# Reading an antibody interface with an Inhibitor I9 domain

A loop leucine, followed directly by an isoleucine, forms a greasy landmark on a largely polar site of our target, an Inhibitor I9 domain-containing protein from leotiomyceta. The binder is an antibody Fv.

Target: MPLYNVTLKQDAPPEELEKAKETAKSQGGTIKHEFSLIKGFTVEYPEDHVGPLQSNDHVHVEEDQEVRTQ

Starting design: VH: QVQLQQSGPRLVRPSQTLSLTCAISGDSISRPTAIWSWIRQSPSRGLEWLGRTYLSSRWKDDYAVSVKSRITVNPDTSRNQFTLQLNSVTPEDTALYYCARVTLSFRSGQLLIYYWGQGTLVTVSS VL: QSALTQPASVSGSPGQSITISCTGTSSDGEDIDYVSWYQQHPDKAPKVLLYEDSERPSGVSSRFSGSKSGNTASLTISGLQAEDQADYHCSSQDSNDRAVFGGGTKLTVL

This is the structural model for those sequences.
């Protein structure tokens, strides 16, 4: 299941993160975790999902990366 | 591939300021999911987290209580690096100093210290 | 916040299994947060061995396994090999998400 991290960009209004969260839910995403240090959340989409929430002027969207040994 | 390269002096006299630099390649210091940290290691204390800087809407910092009055961690976005400044050092600050990039686990929220610099042994002595 | 206690040293022979414990203090009766383990060979930086109590990064041997019960996390190394001789550090997060480390365990392979 693909996981995405959505974080608030520098100087973006705090309400834009809440808007992004609601958009992710309306797209069929499930909020998995909300971060305390980083203003952001993780959302999981169904495996064959198309068009998850994308980066814009207010939020950065990044797909999960596999942890590998160094 | 993310790499962290440390630089700075290996000998610092008591009461002076210890300054180290961590240069980042393969990533941007402004990445919203990255946390940039300093950790030191000594035989008597083992690994000891010192502090961090990270971009969360604004640049924020956070420091270990034991050093909070003496420490500063600064990002330098123009040079893609971050620094450690530890004021008023004593011989107890002698340690192997590491910079690190902490990775936020998306699944759990765990802060994982994944990328480490090569380490800089700093001796505080007269 | 939580102090993490590890044995100072452990030893084992090639082929054996060993376990290193990492015990924290619960501040309110709840389990300690997620534990990570770092392996550190002489003159090298630590590297991630396990995270989220039991998850292995891709490329880490399945001989390394982890578990946590209550406030004690465990790292188990099966089929011990000479290259496993190293220092092992457990780590967790305090209530402010600051890293806390155990004192480290020196593993000697005899």
């Amino acid at each position: 299941m693909p996981l995405y991290n959505v974080t608030l960009k520098q100087d973006a209004p705090p309400e834009e993160l809440e808007k992004a969260k609601e958009t992710a839910k309306s797209q069929g995403g499930t909020i998995k975790h909300e971060f305390s240090l980083i203003k952001g959340f993780t959302v999981e989409y169904p495996e064959d999902h198309v068009g998850p929430l994308q980066s814009n002027d207010h939020v950065h969207v990044e797909e999960d990366q596999e942890v590998r040994t160094q | 591939q993310v790499q962290l390269q440390q630089s700075g002096p290996r000998l610092v006299r008591p009461s002076q300021t210890l300054s180290l630099t961590c240069a980042i390649s393969g990533d941007s210091i402004s990445r919203p999911t990255a946390i940039w940290s300093w950790i030191r290691q000594s035989p008597s204390r083992g690994l000891e987290w010192l502090g961090r800087t990270y971009l969360s809407s604004r640049w924020k910092d956070d420091y270990a209580v034991s050093v909070k009055s003496r420490i500063t961690v600064n990002p330098d976005t123009s040079r893609n690096q971050f620094t450690l400044q530890l004021n008023s050092v004593t011989p107890e600050d002698t340690a192997l100093y590491y910079c690190a990039r902490v990775t936020l686990s998306f699944r759990s929220g765990q802060l994982l210290i994944y990328y480490w610099g090569q380490g800089t042994l700093v001796t505080v002595s007269s | 916040q939580s102090a993490l206690t590890q044995p100072a040293s452990v030893s084992g022979s090639p082929g054996q299994s060993i376990t290193i414990s990492c015990t924290g203090t619960s501040s309110d009766g709840e389990d300690i947060d997620y534990v990570s383990w770092y392996q550190q060979h002489p003159d090298k930086a630590p590297k991630v061995l396990l995270y989220e109590d039991s998850e292995r990064p891709s490329g880490v041997s399945s001989r390394f396994s982890g578990s946590k019960s209550g406030n004690t996390a465990s790292l188990t190394i099966s089929g011990l090999q000479a290259e496993d001789q190293a220092d092992y550090h457990c780590s967790s997060q305090d209530s402010n998400d600051r890293a806390v480390f155990g004192g480290g365990t020196k593993l000697t392979v005899l």

All structures and outcomes here come from comparing computed models, and none is measured. Numbering runs sequentially along each chain. Binder residues are marked heavy or light, and the rest are the target's. Each mutant is made from and compared with the parent, the best design so far.

## Mutant 1

After heavy R31S and light P57S, does binding go down?

Prediction: Yes, it goes down. Heavy Arg31's salt bridge with Glu62 disappears, as do light Pro57's contacts with Val67 and Arg68. Neither serine finds a steady partner, so either loss could be responsible.

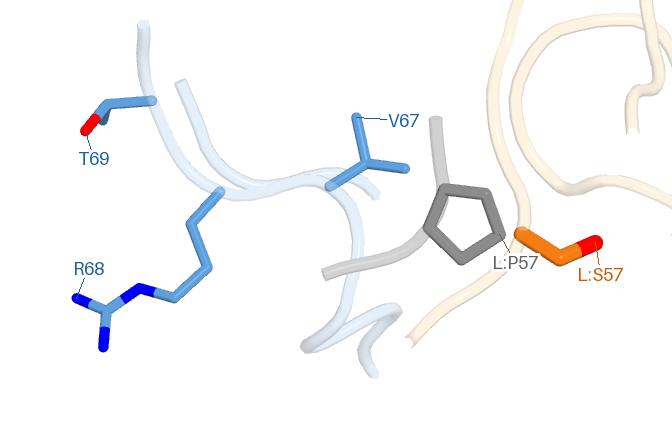
Light P57S beside target Val67, Arg68 and Thr69, with the old side chain gray, the new orange and the target blue. Throughout, dashed lines are the polar contacts of just the one model drawn; a bond that most other predictions lack is treated as absent in the text.

## Mutant 2

Claim: heavy L55S with light D97Y makes a better binder. Agree or disagree?

Prediction: Disagree; it's about equal. Light Tyr97 keeps the Leu37 contact and adds a hydrogen bond to Ser36, while shortening heavy Leu55 nearly releases Gln10. The changes may cancel.

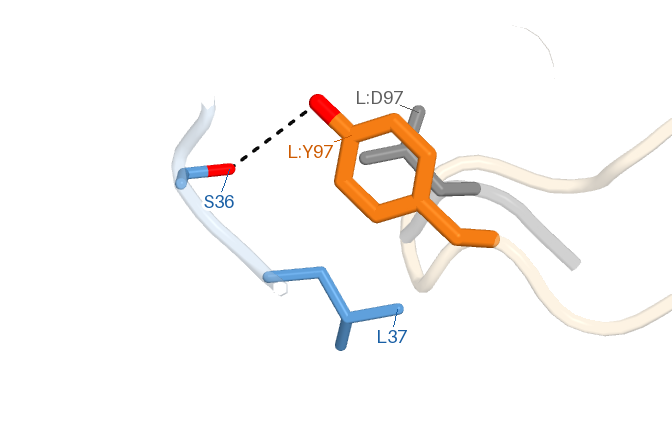
Light D97Y with target Ser36 and Leu37.

## Mutant 3

Would heavy S57T and light Y51L disrupt binding?

Prediction: No, binding looks undisturbed. Heavy Thr57 keeps the backbone hydrogen bond with Asp11 and reaches Leu8, but light Leu51 only grazes Val67, where the tyrosine rests in the parent.

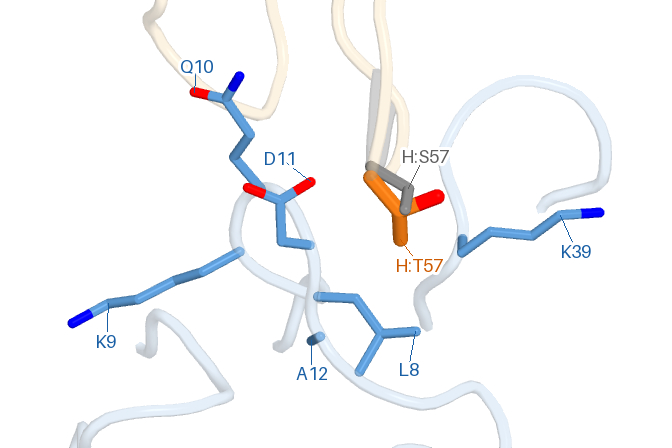
Heavy S57T near target Leu8, Asp11 and Ala12.

## Mutant 4

Is binding gained or reduced with heavy F106P and S108T?

Prediction: Neither; it's about unchanged. Heavy Pro106 trades the phenylalanine's contacts with Asn5, Thr42, Glu62 and Glu63 for Val67, keeping Asp64. New bonds may compensate, including heavy Thr108's backbone hydrogen bond to His33.

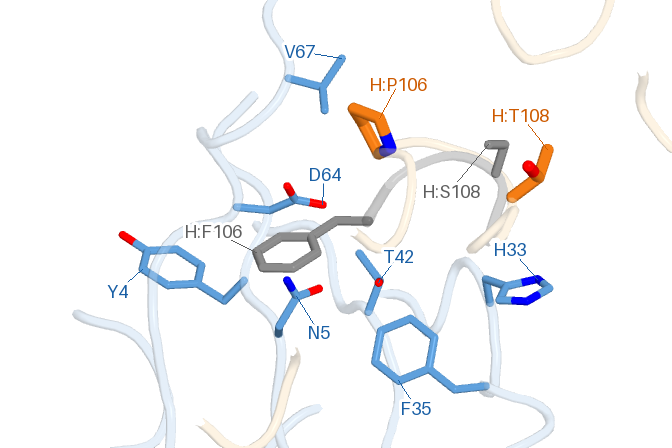
Heavy F106P and S108T near target His33, Asp64 and Val67.

## Mutant 5

Does binding fall after heavy I35V and L104Y?

Prediction: No, it stays level. Heavy Tyr104 retains Phe35, adds Ile38 and hydrogen-bonds to Leu37's backbone. Against that, the shorter heavy Val35 loses Ile38, and heavy CDR-H2 loses hydrogen bonds to Asp11 and Lys39.

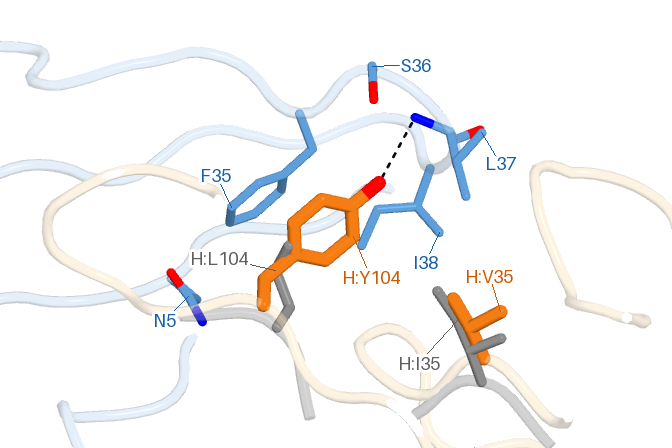
Heavy L104Y and I35V with target Phe35, Leu37 and Ile38.

## Mutant 6

Claim: heavy P32L, S56F and L112F with light Y51I beat the parent. Agree or disagree?

Prediction: Disagree; this mutant binds worse. In the parent, heavy Pro32 meets His60, heavy Ser56 hydrogen-bonds to the backbone of Leu37 and Lys39, and light Tyr51 meets Val67. The mutant cannot be placed reliably, so its contacts offer no explanation.

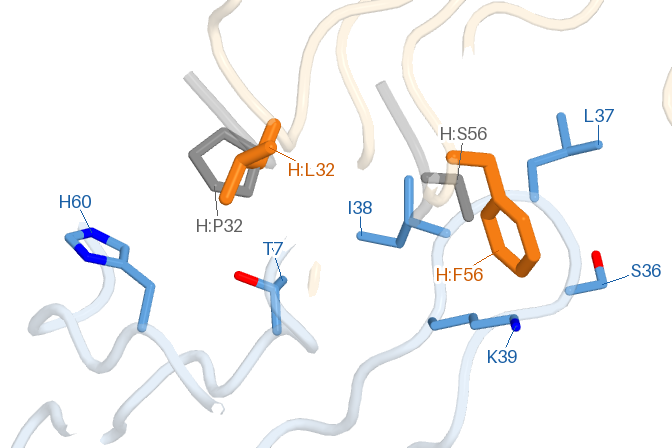
Heavy S56F and P32L near target Leu37, Lys39 and His60.

## Mutant 7

Would heavy L104I, S105L, F106M and S108T disrupt binding?

Prediction: No, it holds steady. Heavy Ile104 keeps Phe35 and picks up Ile38, which heavy Ile35 loses. Flexible heavy Met106 covers much the same surface as phenylalanine, and the other replacements remain peripheral.

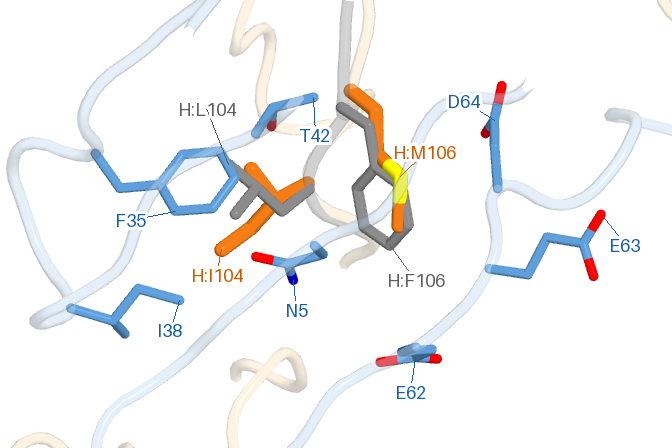
Heavy F106M and L104I near target Asn5, Phe35, Ile38 and Glu62.

## Mutant 8

Is binding gained or reduced with light P57G and S58T?

Prediction: Reduced. The parent's proline and serine hold the target's tail, Glu66 to Thr69, through packing and hydrogen bonds. Their replacements merely brush Arg68. As in mutant 1, removing the rigid proline may unsettle its neighbor.

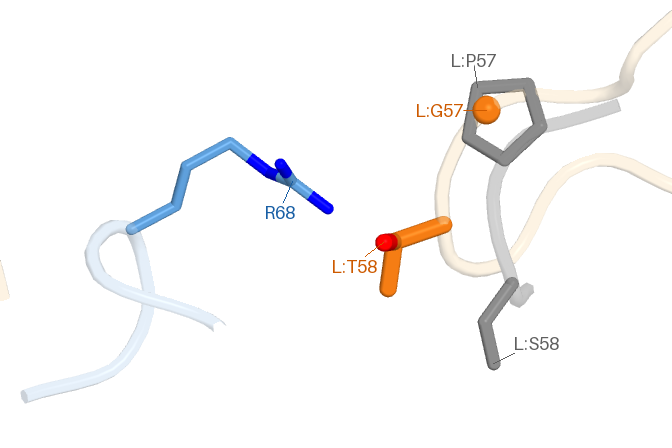
Light S58T and P57G near target Arg68, with the old binder laid onto the new pose.

## Mutant 9

After heavy R31N, S56D, F106P and Q110K, does binding drop?

Prediction: No, it rises, and this mutant replaces the starting design as parent. Heavy Asp56 keeps serine's hydrogen bond to the Lys39 backbone, adds a salt bridge to that lysine and lies against Ile38. Heavy Asn31 gives up the Glu62 salt bridge, heavy Pro106 swaps phenylalanine's contacts for Val67, and heavy Lys110 has no steady partner. The new charge pair is a plausible cause, though not isolated.

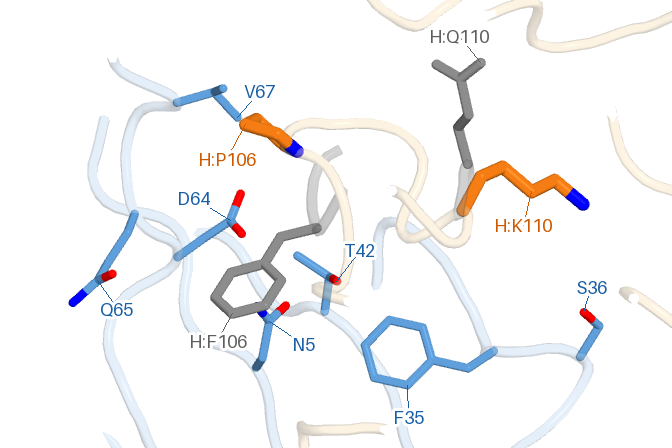
Heavy F106P and Q110K with target Asn5, Asp64 and Val67.

## Mutant 10

Claim: heavy L55Q with S105K improves on the parent. Agree or disagree?

Prediction: Disagree; it binds far worse. Heavy Gln55 still meets Gln10, and heavy Lys105 turns a glancing Asp64 contact into a salt bridge. Hydrogen bonds to Ala12 and His33 vanish elsewhere, but the contacts hardly explain so large a fall.

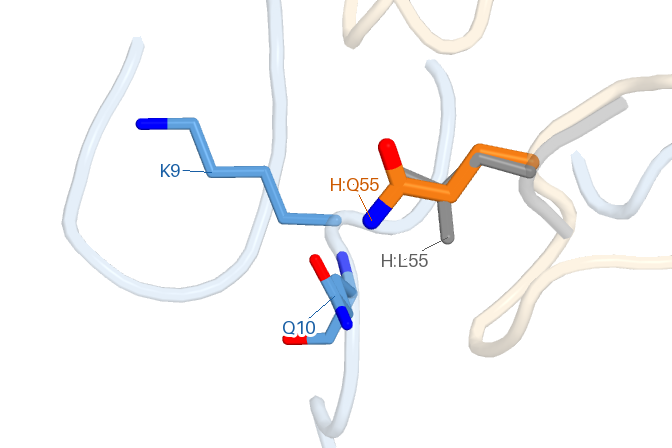
Heavy L55Q beside target Lys9 and Gln10.

## Mutant 11

Would heavy S57L and S108T disrupt binding?

Prediction: No, they enhance it, and both carry forward. Heavy Leu57 keeps the Asp11 backbone bond and exchanges serine's hydrogen bond to Ala12 for packing against Leu8, Ala12 and Lys39. Heavy Arg58 gains a salt bridge with Asp11, while heavy Thr108 loses the His33 bond. The leucine's larger nonpolar surface may help, though the replacements are not separated.

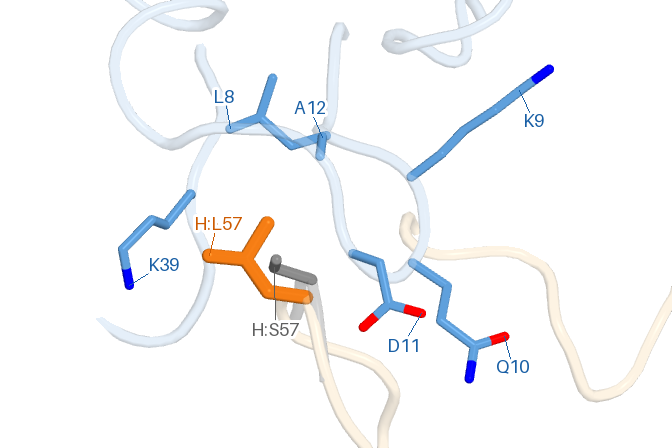
Heavy S57L among target Leu8, Asp11, Ala12 and Lys39.

## Mutant 12

Is binding gained or reduced with heavy P32Y, D56W and P106N plus light P57Y?

Prediction: Greatly reduced. The mutant removes the aspartate paired with Lys39, along with prolines that contact His60, Leu3 and Val67. No trustworthy arrangement emerges, so we cannot apportion the damage.

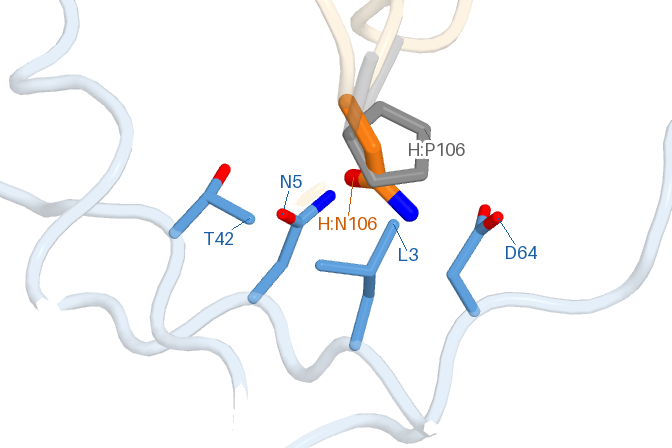
Heavy P106N, laid onto the parent's pose, near target Leu3, Asn5 and Asp64.

## Mutant 13

Does binding go down after heavy Y54V and P106K?

Prediction: Yes, steeply. In the parent, heavy Tyr54 covers Leu37 and Ile38, and heavy Pro106 meets Leu3 and Asp64. Losing the aromatic ring or introducing a charge could hurt, but the mutant's placement is too uncertain to tell.

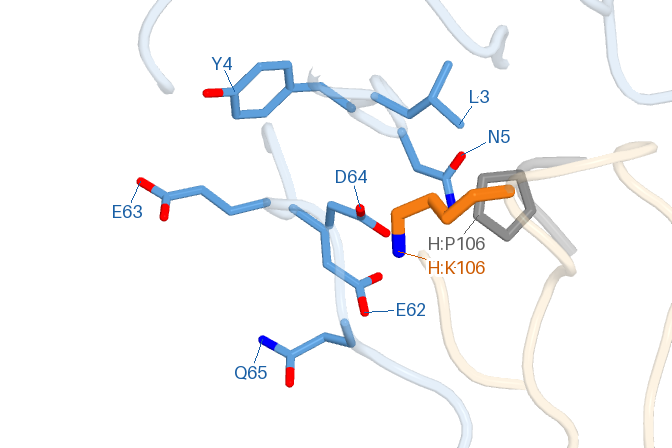
Heavy P106K near target Leu3, Asn5 and Asp64.

## Mutant 14

Claim: heavy L104I with light I32F binds better than the parent. Agree or disagree?

Prediction: Disagree; they're about equal. Heavy Ile104 reproduces leucine's contacts with Phe35 and Ile38 and its backbone bond to Asn5. Light position 32 has no steady target contact either way.

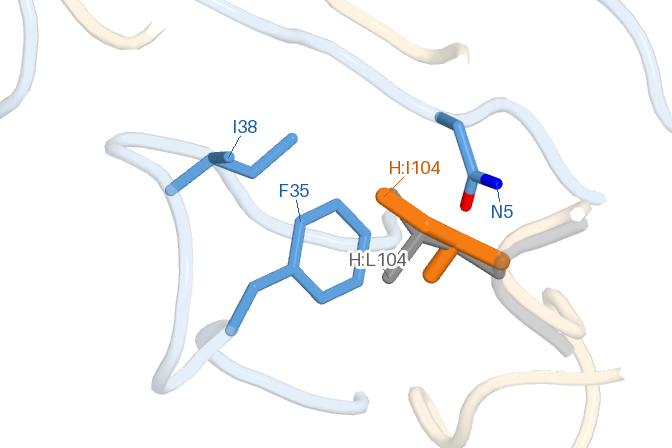
Heavy L104I with target Asn5, Phe35 and Ile38.

## Mutant 15

Would heavy R58T and L104I disrupt binding?

Prediction: No, it looks undisturbed. Heavy Ile104 again stands in for leucine. Heavy Thr58 loses the Asp11 salt bridge, also absent in mutant 14, which suggests that this bridge contributes little.

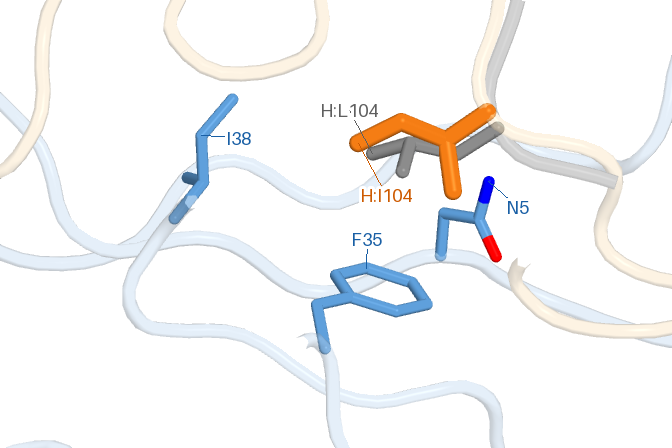
Heavy L104I beside target Asn5, Phe35 and Ile38.

## Mutant 16

Is binding gained or reduced with heavy L104I and light Q93F?

Prediction: Gained, and both replacements are kept. Heavy Ile104 preserves leucine's contacts, and light Phe93, like the glutamine, has no steady target partner. Elsewhere, light Val60 gains Thr69 and heavy Thr33 loses packing against Glu62. Mutants 14 and 15 hint that the difference is an indirect effect of light Phe93, but the contacts do not show how.

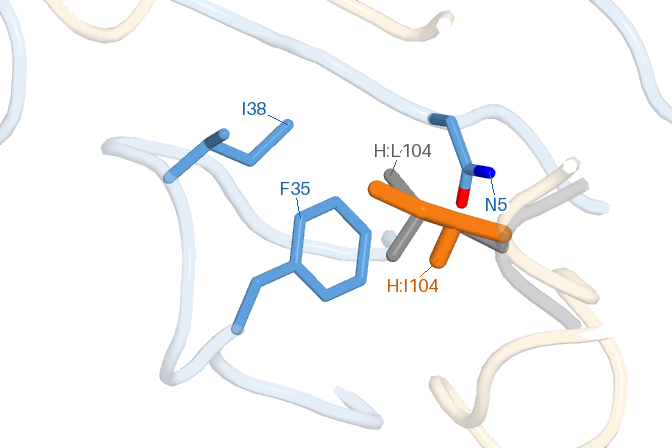
Heavy L104I against target Asn5, Phe35 and Ile38.

## What does this target want?

Mutant 16 is the best design, predicted to bind far better than the start, with a confidently modelled interface. It carries heavy R31N, S56D, S57L, L104I, F106P, S108T and Q110K, plus light Q93F.

Final design: VH: QVQLQQSGPRLVRPSQTLSLTCAISGDSISNPTAIWSWIRQSPSRGLEWLGRTYLDLRWKDDYAVSVKSRITVNPDTSRNQFTLQLNSVTPEDTALYYCARVTISPRTGKLLIYYWGQGTLVTVSS VL: QSALTQPASVSGSPGQSITISCTGTSSDGEDIDYVSWYQQHPDKAPKVLLYEDSERPSGVSSRFSGSKSGNTASLTISGLQAEDQADYHCSSFDSNDRAVFGGGTKLTVL

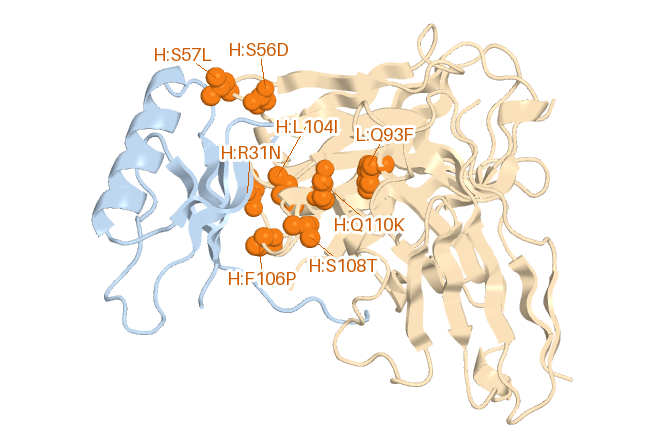
The whole final complex, target pale blue and binder pale orange, with side chains that differ from the start as orange spheres.

The predictions favor nonpolar cover for Phe35, Leu37 and Ile38, supplied by heavy Tyr54 and by leucine, isoleucine or tyrosine at heavy 104. Beside that patch, the better designs pair heavy Asp56 with Lys39 and set heavy Leu57 against Leu8 and Ala12. They retain heavy Pro32 against His60, and light Pro57 and Ser58 along the target's tail.

There is latitude at heavy 58, and heavy 106 accepts phenylalanine, methionine or proline. Although the evidence comes from combined replacements, the predictions argue against aromatic bulk at heavy 56, larger residues at heavy 32, asparagine or lysine at heavy 106, heavy L55Q with S105K, and giving up heavy Tyr54 or light Pro57.